# Mutational analysis of an antibody Fv against a MerR-family regulator

Target, an actinomycete MerR-family DNA-binding transcriptional regulator: MRIGELSARSGASVRSLRYYEEQGLLTAGRDSAGRRRYPESAVARVALIRRGFAASLSSRVIADLLPLLEAACVPRSRALLDAERQRLEAQIAAMTQARTRLDEVIALVTDPTRKCDA

Starting antibody Fv: VH: QVQLQESGPGLVKPSETLSLTCAVSGHSIFGFAFWGWIRQPPGRGLEWIGSIFDDDNTKTNPSLKSRATISVDTSKNQFSLKLNSVTAADTAVYYCARYSLDDDEDAYWGQGTLVTVSS VL: DIQLTQSPSFLSASVGDRVTIICRASQGIDESLAWYQQKPGKAPKLLIYAASKLASGVPSRFSGSGSGTEFTLTISSLQPEDFATYYCQQDDSSPWTFGQGTKVEIK

Structure prediction before any mutation:
């Protein structure tokens, strides 16, 4: 299929599909006119790539993950995803802590005993 | 509305490192976009410096011979450019830009900041 | 690297003229071409994306066509505000590259 059809069927923009190709996540054949051609399986592969990015996985992690899923290598796939979940949990904890500290600053500046100069 | 604002020194000495930061407002830097740098020497055309999608996925123009580093600070909602070993040829207006990954319609650009490389 | 070559580099025209600018790519880039307008002291403004699609808020006198290696920007009736420099840009593959620009001046 042409790149425009893959875009329509997968929901990924054409810019996304070219980015995936550049990152080695997606491979296009070329027809005699030099235009990109994709197998039917590309729709499912793009769907997996999009789910990976929606889960905040890097392109590198997705590149490591896709061959493991294709080989049905559940232990390695699980280990990779568990490491990424731990990273995401650490980020959530840090952001939650920052929000808590900001709430403390807000409480200080809304103290009714404080007055603005001017 | 996504807004981008470049900041950094307007004057850099030869052989030093040019450092610029782009502050992003109206959208999280976390997400589906390329965050890029483009430059334009005075009176000349546009040159793509590079883009970052995430911390592990930076692309830079080979013409800069690996002198360019692009990084993201998600906690400050900012991304940055460092260009090492600058010469007078690196004098340009520097733009930061966002290119949507999910929409082929383009990009928000900053206003640009002139960086002069001179003794 | 994909080189983009614009023709002409300079264009002198009158208000109301039909203006055509050509961008040629050194290899096939499908429809991965954008056109930008730049006025002095300003950032480039997107006019056309995906070779032929008009960006939001851009007047309909601007149109784009082409695929593969040859692309055209057309201004059907030049207006006073259209005197600017125009750039094509490809996002088919890294490094993303720009044409050298076409300066459109008043006659």
């Amino acid at each position: 299929m042409r790149i425009g059809e893959l875009s329509a069927r997968s929901g990924a923009s054409v810019r996304s599909l070219r980015y995936y190709e550049e990152q080695g996540l997606l491979t296009a054949g070329r027809d005699s006119a030099g235009r990109r051609r994709y197998p039917e399986s590309a729709v499912a592969r793009v769907a997996l790539i999009r789910r990976g990015f929606a889960a905040s996985l890097s392109s590198r992690v997705i590149a490591d993950l896709l061959p493991l899923l294709e080989a049905a290598c559940v232990p390695r796939s699980r280990a990779l995803l568990d490491a990424e979940r731990q990273r995401l949990e650490a980020q959530i904890a840090a952001m939650t802590q920052a929000r808590t500290r900001l709430d403390e600053v807000i409480a200080l500046v809304t103290d009714p005993t404080r007055k603005c100069d001017a | 509305q996504v807004q981008l604002q470049e900041s950094g020194p307007g004057l850099v000495k030869p052989s030093e490192t040019l450092s610029l930061t782009c502050a992003v407002s109206g959208h999280s830097i976390f997400g589906f976009a390329f965050w890029g740098w483009i430059r334009q020497p005075p009176g000349r055309g546009l040159e793509w410096i590079g883009s970052i999608f995430d911390d592990d996925n930076t692309k830079t123009n080979p013409s800069l011979k690996s002198r360019a580093t692009i990084s993201v600070d998600t906690s400050k909602n900012q991304f940055s450019l460092k260009l090492n070993s600058v010469t007078a040829a690196d004098t340009a207006v520097y733009y930061c830009a966002r290119y949507s990954l999910d929409d082929d319609e383009d990009a928000y650009w900053g206003q640009g900041t002139l960086v002069t490389v001179s003794s | 690297d994909i080189q983009l070559t614009q023709s002409p580099s300079f264009l002198s025209a009158s208000v109301g003229d039909r203006v055509t600018i050509i961008c040629r790519a050194s290899q096939g880039i499908d429809e991965s071409l954008a056109w930008y307008q730049q006025k002095p002291g300003k950032a480039p403004k997107l006019l056309i994306y995906a070779a032929s699609k008009l960006a939001s808020g851009v007047p309909s006198r601007f149109s784009g066509s082409g695929s593969g290696t040859e692309f055209t920007l057309t201004i059907s009736s030049l207006q006073p505000e259209d005197f600017a420099t125009y750039y094509c840009q490809q996002d088919d593959s890294s490094p993303w590259t720009f044409g050298q620009g076409t300066k459109v001046e008043i006659k």

The site was largely helical, centred on target R15, R18 and Y19 and bordered by E22, R36, F53 and A54. Antibody residues are marked heavy or light and numbered sequentially along each chain; unmarked residues are the target's. All structures and binding outcomes were predictions, unsupported by experimental affinity measurements. Each variant was compared with the template, the best design up to that point.

## 1. Light D92Y

Light D92, in CDR-L3, formed salt bridges with R18 and R36. Tyrosine was predicted to be strongly deleterious. No reliable complex emerged, possibly because a bulky, uncharged ring could not pair with the arginines as the carboxylate had.

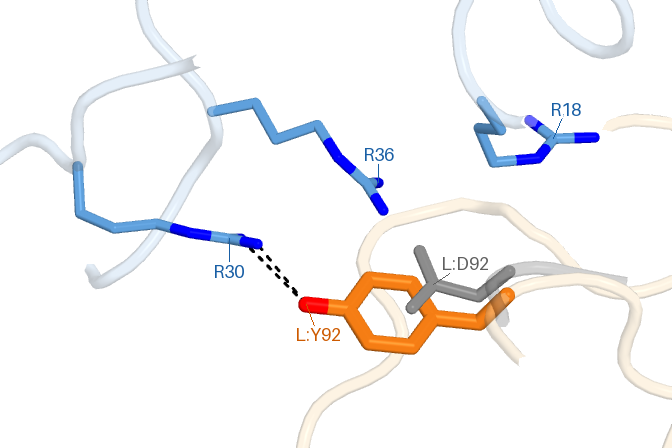
Light D92Y near target R18, R30 and R36, with the old side chain gray, the new one orange and target residues blue. These views use one predicted model apiece and draw its polar contacts as dashes; the text follows the consensus of the predictions, so the two can differ.

## 2. Heavy F34Q + S100R

Heavy F34 (CDR-H1) lay against R15 and Y19, and the heavy S100 backbone (CDR-H3) hydrogen-bonded to R15. The pair brought a large predicted loss. The binding mode became uncertain; repulsion from R15 or poorer packing could have been responsible.

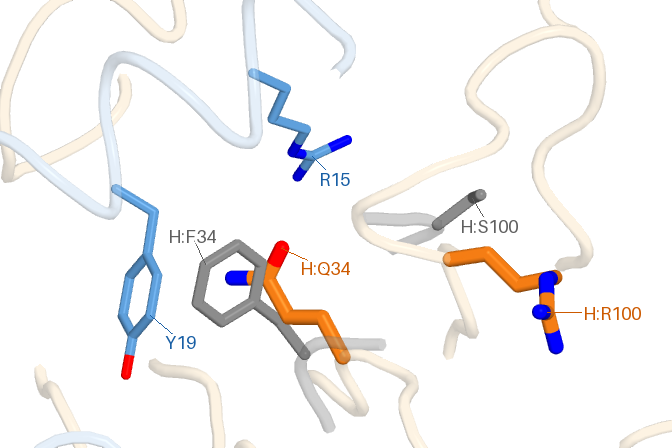
Heavy F34Q + S100R with target R15 and Y19.

## 3. Heavy L101I + light D30G

Heavy L101 contacted S16 and Y19 and made backbone hydrogen bonds to S13 and S16, while light D30 (CDR-L1) paired with R18 and R36. The variant was predicted to be severely damaging. It could not be placed reliably, perhaps owing to the missing charge or isoleucine's branching near the backbone.

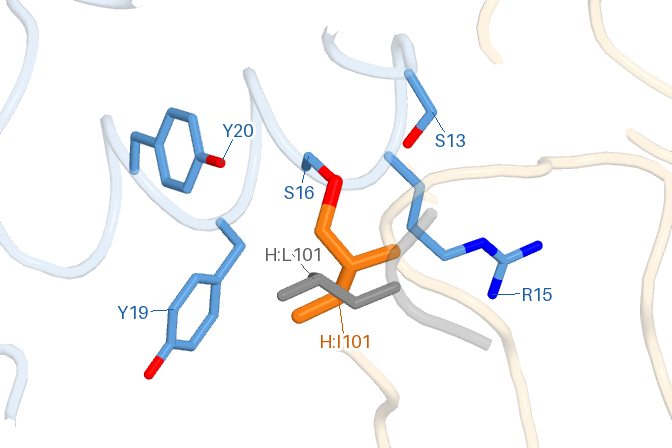
Heavy L101I with target S13, R15, S16, Y19 and Y20.

## 4. Light I29S

Light I29 hydrogen-bonded to R18 through its backbone. Serine was predicted to be neutral, and the template stayed. The new residue only grazed A33, G34 and R35. R18 exchanged its salt bridges with light D30 and D92 for one with light D91, suggesting that neighbouring acids could partly cover for each other.

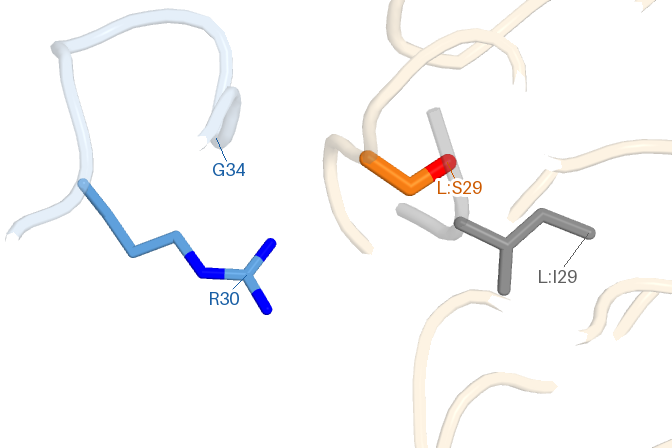
Light I29S with target R30 and G34.

## 5. Heavy F34L + heavy F53Y + light S94R

Heavy F34 rested on R15 and Y19, heavy F53 (CDR-H2) met Y19 and the target's own F53, and light S94 hydrogen-bonded to E22. The combination was predicted to be beneficial and became the template. Light R94 formed a salt bridge with E22, heavy Y53 kept the Y19 contact, and heavy L34 only brushed Y19. The new charge pair was a plausible cause, although no mutation was tested alone.

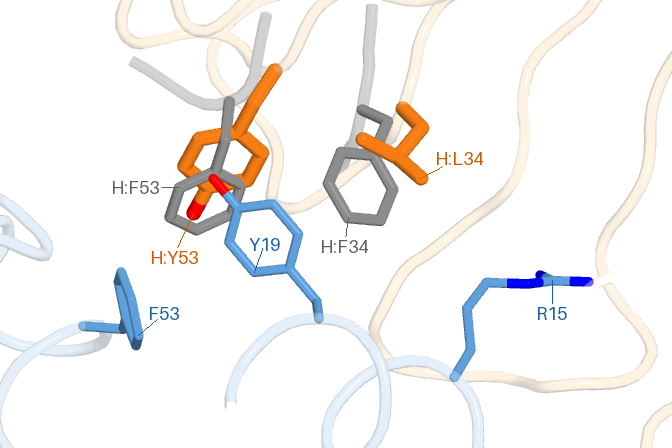
Heavy F53Y + F34L with target R15, Y19 and F53.

## 6. Heavy L101D

Heavy L101 now packed against R15 and Y19, with backbone bonds to S13 and S16. Aspartate produced a large predicted loss. No dependable pose was found, suggesting that this position needed nonpolar packing despite the nearby arginine.

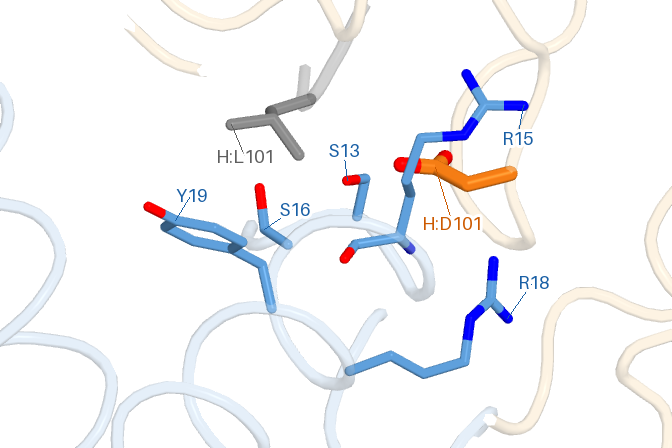
Heavy L101D, laid onto the template's pose, with target S13, R15, S16, R18 and Y19.

## 7. Heavy D104F + D106G

Heavy D104 contacted V14 and hydrogen-bonded to the backbone of V14 and R15; the heavy D106 backbone bonded to R15. Replacing both was predicted to be highly deleterious. Heavy F104 leaned on S13 and heavy G106 scarcely reached R15, so the loop had probably lost its polar anchoring.

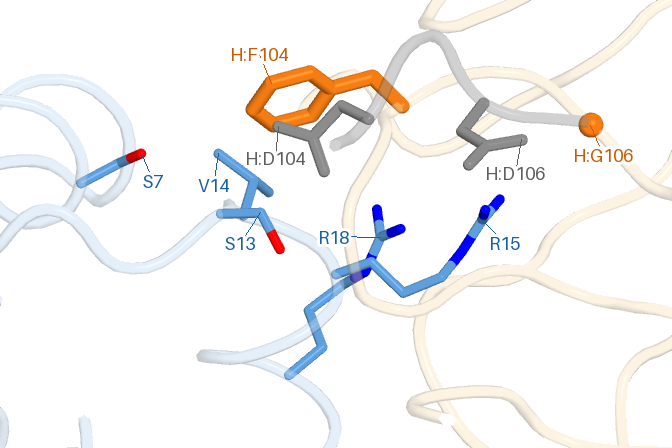
Heavy D104F + D106G with target S13, V14 and R15.

## 8. Light D91W

Light D91 formed a salt bridge with R15. Tryptophan was predicted to be advantageous and was carried forward. Its ring packed against V14 and R15, apparently outweighing the loss of both that bridge and the hydrogen bond from light S32 to R18.

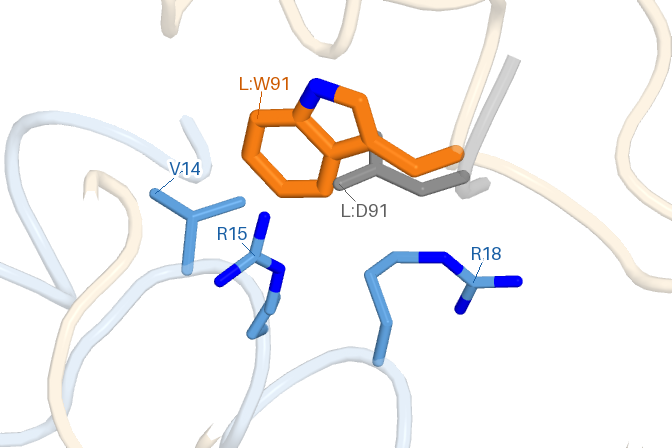
Light D91W with target V14, R15 and R18.

## 9. Heavy E105D

Heavy E105 made only marginal contact with R15. Shortening it was predicted to be deleterious. Heavy D105 remained peripheral, but heavy D106 lost its backbone bond to R15, which may explain the result.

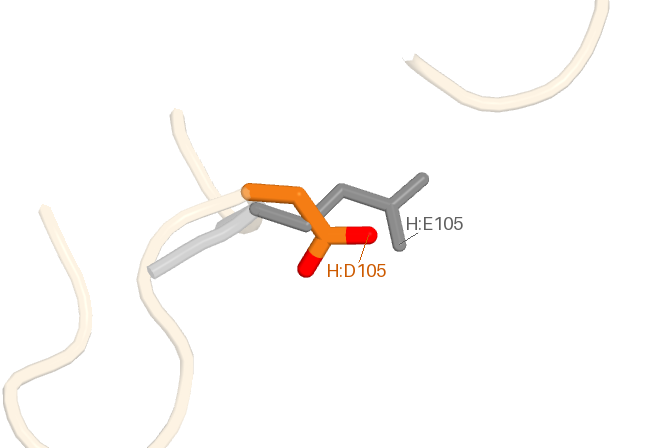
Heavy E105D, with no target residue close enough to be drawn.

## 10. Heavy Y53V + light D30E + light W91D

Heavy Y53 touched Y19 and hydrogen-bonded to E22, light D30 contacted I3 and paired with R2 and R36, and light W91 covered V14 and R15. The outcome was a predicted loss. Light D91 bridged R15 and R18, light E30 kept R36 but not R2, and heavy V53 retained only Y19. The new salt bridges seemingly failed to make up for the two aromatic rings and the R2 pairing.

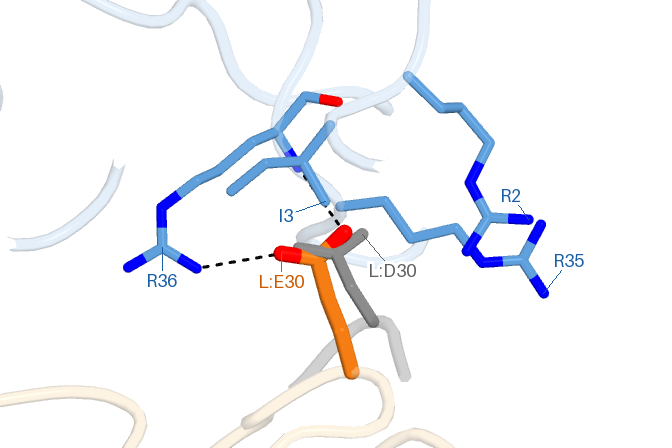
Light D30E with target R2, I3, R35 and R36.

## 11. Heavy E105D + light W91E

Heavy E105 lay at the fringe of R15, and light W91 packed against V14 and R15. Together the mutations gave a predicted gain and formed the next template. Light E91 made a salt bridge with R15, heavy D105 hydrogen-bonded to S13 and R15, and heavy D102 gained backbone bonds with S13 as its neighbours gave up other bonds. Since heavy E105D alone had been a predicted loss, its effect appeared to depend on light position 91; removing the tryptophan may have let CDR-H3 settle differently.

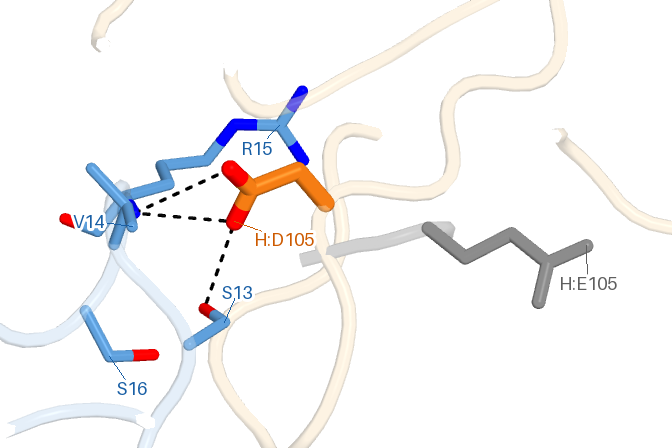
Heavy E105D with target S13, V14, R15 and S16, the old binder laid onto the new pose.

## 12. Heavy Y99K + D103L

Heavy Y99 lay against R15, while heavy D103 skimmed G11, S13 and R50. This variant was predicted to be damaging. The pose shifted, heavy L103 made a backbone bond to R15, and heavy K99 sat close to that arginine, where like charges probably repelled.

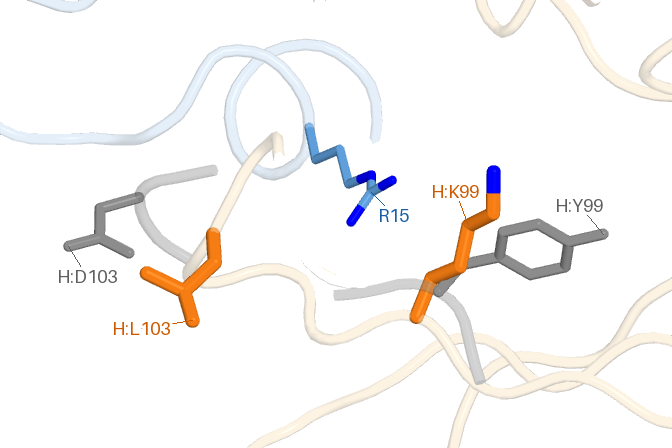
Heavy D103L + Y99K with target R15, the old binder laid onto the new pose.

## 13. Heavy F32H + heavy A107V + light S32N

Heavy F32 packed against A54; heavy A107 was in slight contact with R15, as was light S32 with V14 and R18. The set was predicted to be deleterious. All three replacements made only glancing contacts, and heavy D102 lost its backbone bonds to S13 and S16. Either that change or the lost A54 packing could have contributed.

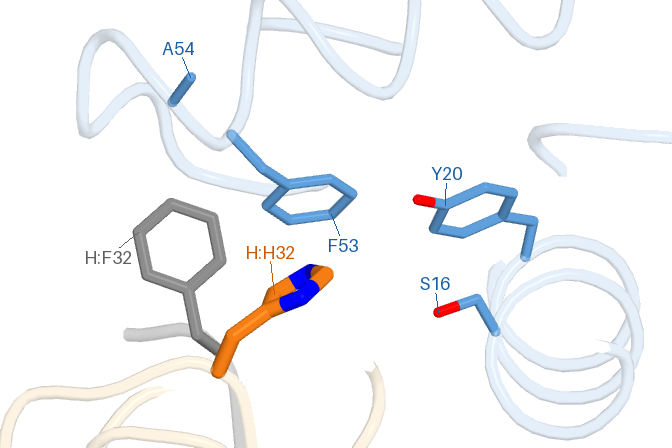
Heavy F32H with target S16, Y20, F53 and A54.

## 14. Heavy F30E

Heavy F30 had no persistent contact with the target. Glutamate was predicted to be tolerated, without improvement, and was not kept. It also stayed clear of the target, which likely explained the lack of effect, although heavy Y53 lost contact with target F53.

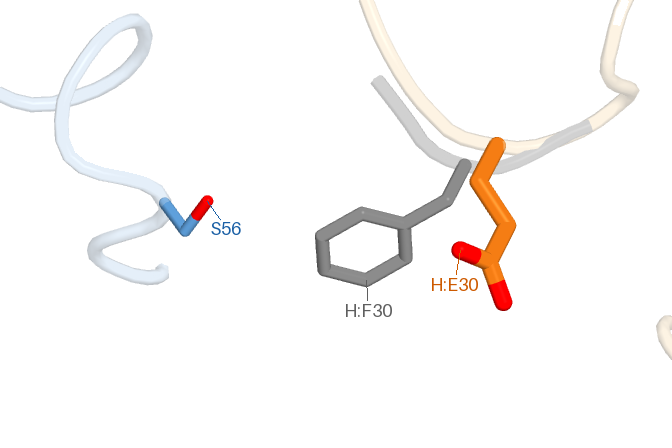
Heavy F30E with target S56.

## 15. Heavy F32W

Heavy F32 rested on A54. Enlarging its ring resulted in a predicted loss. Tryptophan hydrogen-bonded to S16 and contacted Y19, Y20 and target F53, but heavy D102 lost its bonds with S13. As in variant 13, changing this position coincided with rearranged CDR-H3 contacts, which may have cost more than the extra packing returned.

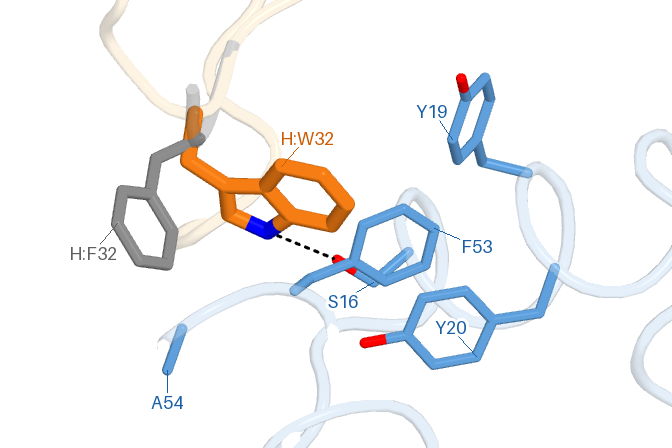
Heavy F32W with target S16, Y19, Y20, F53 and A54.

## 16. Heavy L101S + D103H + A107E

Heavy L101 packed against R15 and Y19; heavy D103 lightly touched G11, S13 and R50, and heavy A107 grazed R15. The variant was predicted to be severely damaging. Heavy E107 paired with R15, but the pose moved and heavy S101 and H103 made no lasting contacts. Removing the leucine was a likely contributor, given variants 3 and 6.

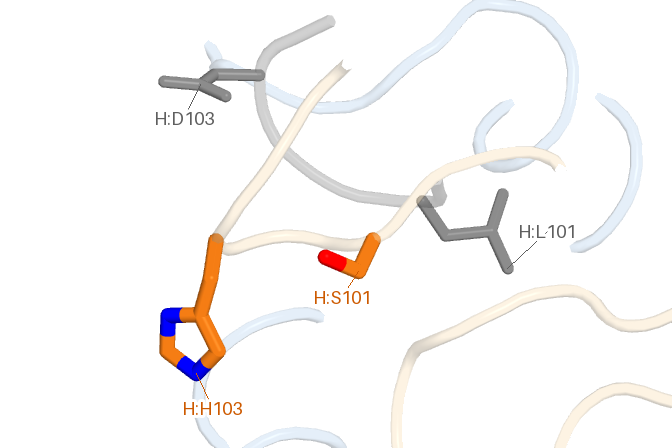
Heavy L101S + D103H, the old binder laid onto the new pose, with no target residue close enough to be drawn.

## Final design and target preferences

The best design was variant 11: VH: QVQLQESGPGLVKPSETLSLTCAVSGHSIFGFALWGWIRQPPGRGLEWIGSIYDDDNTKTNPSLKSRATISVDTSKNQFSLKLNSVTAADTAVYYCARYSLDDDDDAYWGQGTLVTVSS VL: DIQLTQSPSFLSASVGDRVTIICRASQGIDESLAWYQQKPGKAPKLLIYAASKLASGVPSRFSGSGSGTEFTLTISSLQPEDFATYYCQQEDSRPWTFGQGTKVEIK

It carried heavy F34L, F53Y and E105D with light D91E and S94R. Its interface was modelled with confidence and represented a large predicted gain over the start.

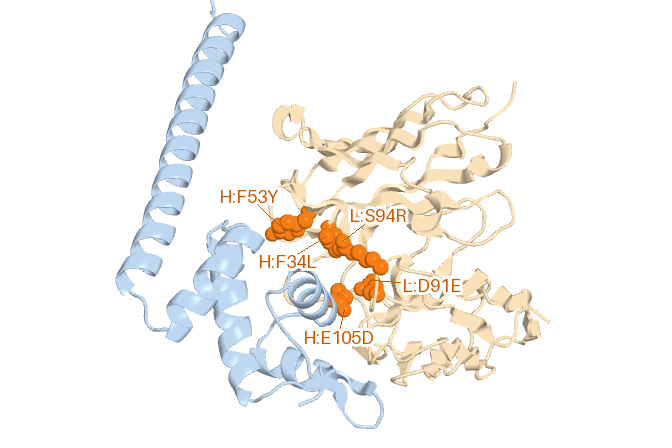
The final complex, with the target pale blue, the binder pale orange and side chains differing from the start as orange spheres.

The predictions favored acids at light 30 and 92, facing R2, R18 and R36, and an aspartate-rich CDR-H3 hydrogen-bonding around S13 and R15, largely through its backbone. R15 accepted either tryptophan packing or glutamate pairing from light 91, with glutamate plus heavy D105 faring best. Arginine at light 94 complemented E22. The nonpolar contacts were best served by leucine at heavy 101 and tyrosine at heavy 53 against Y19, and phenylalanine at heavy 32 against A54.

The predictions disfavored replacing heavy L101 or F32, removing light D92, and combinations that put positive charge near R15 or stripped heavy D104 and D106. Extra contacts tended not to help when the existing CDR-H3 hydrogen bonds were disturbed.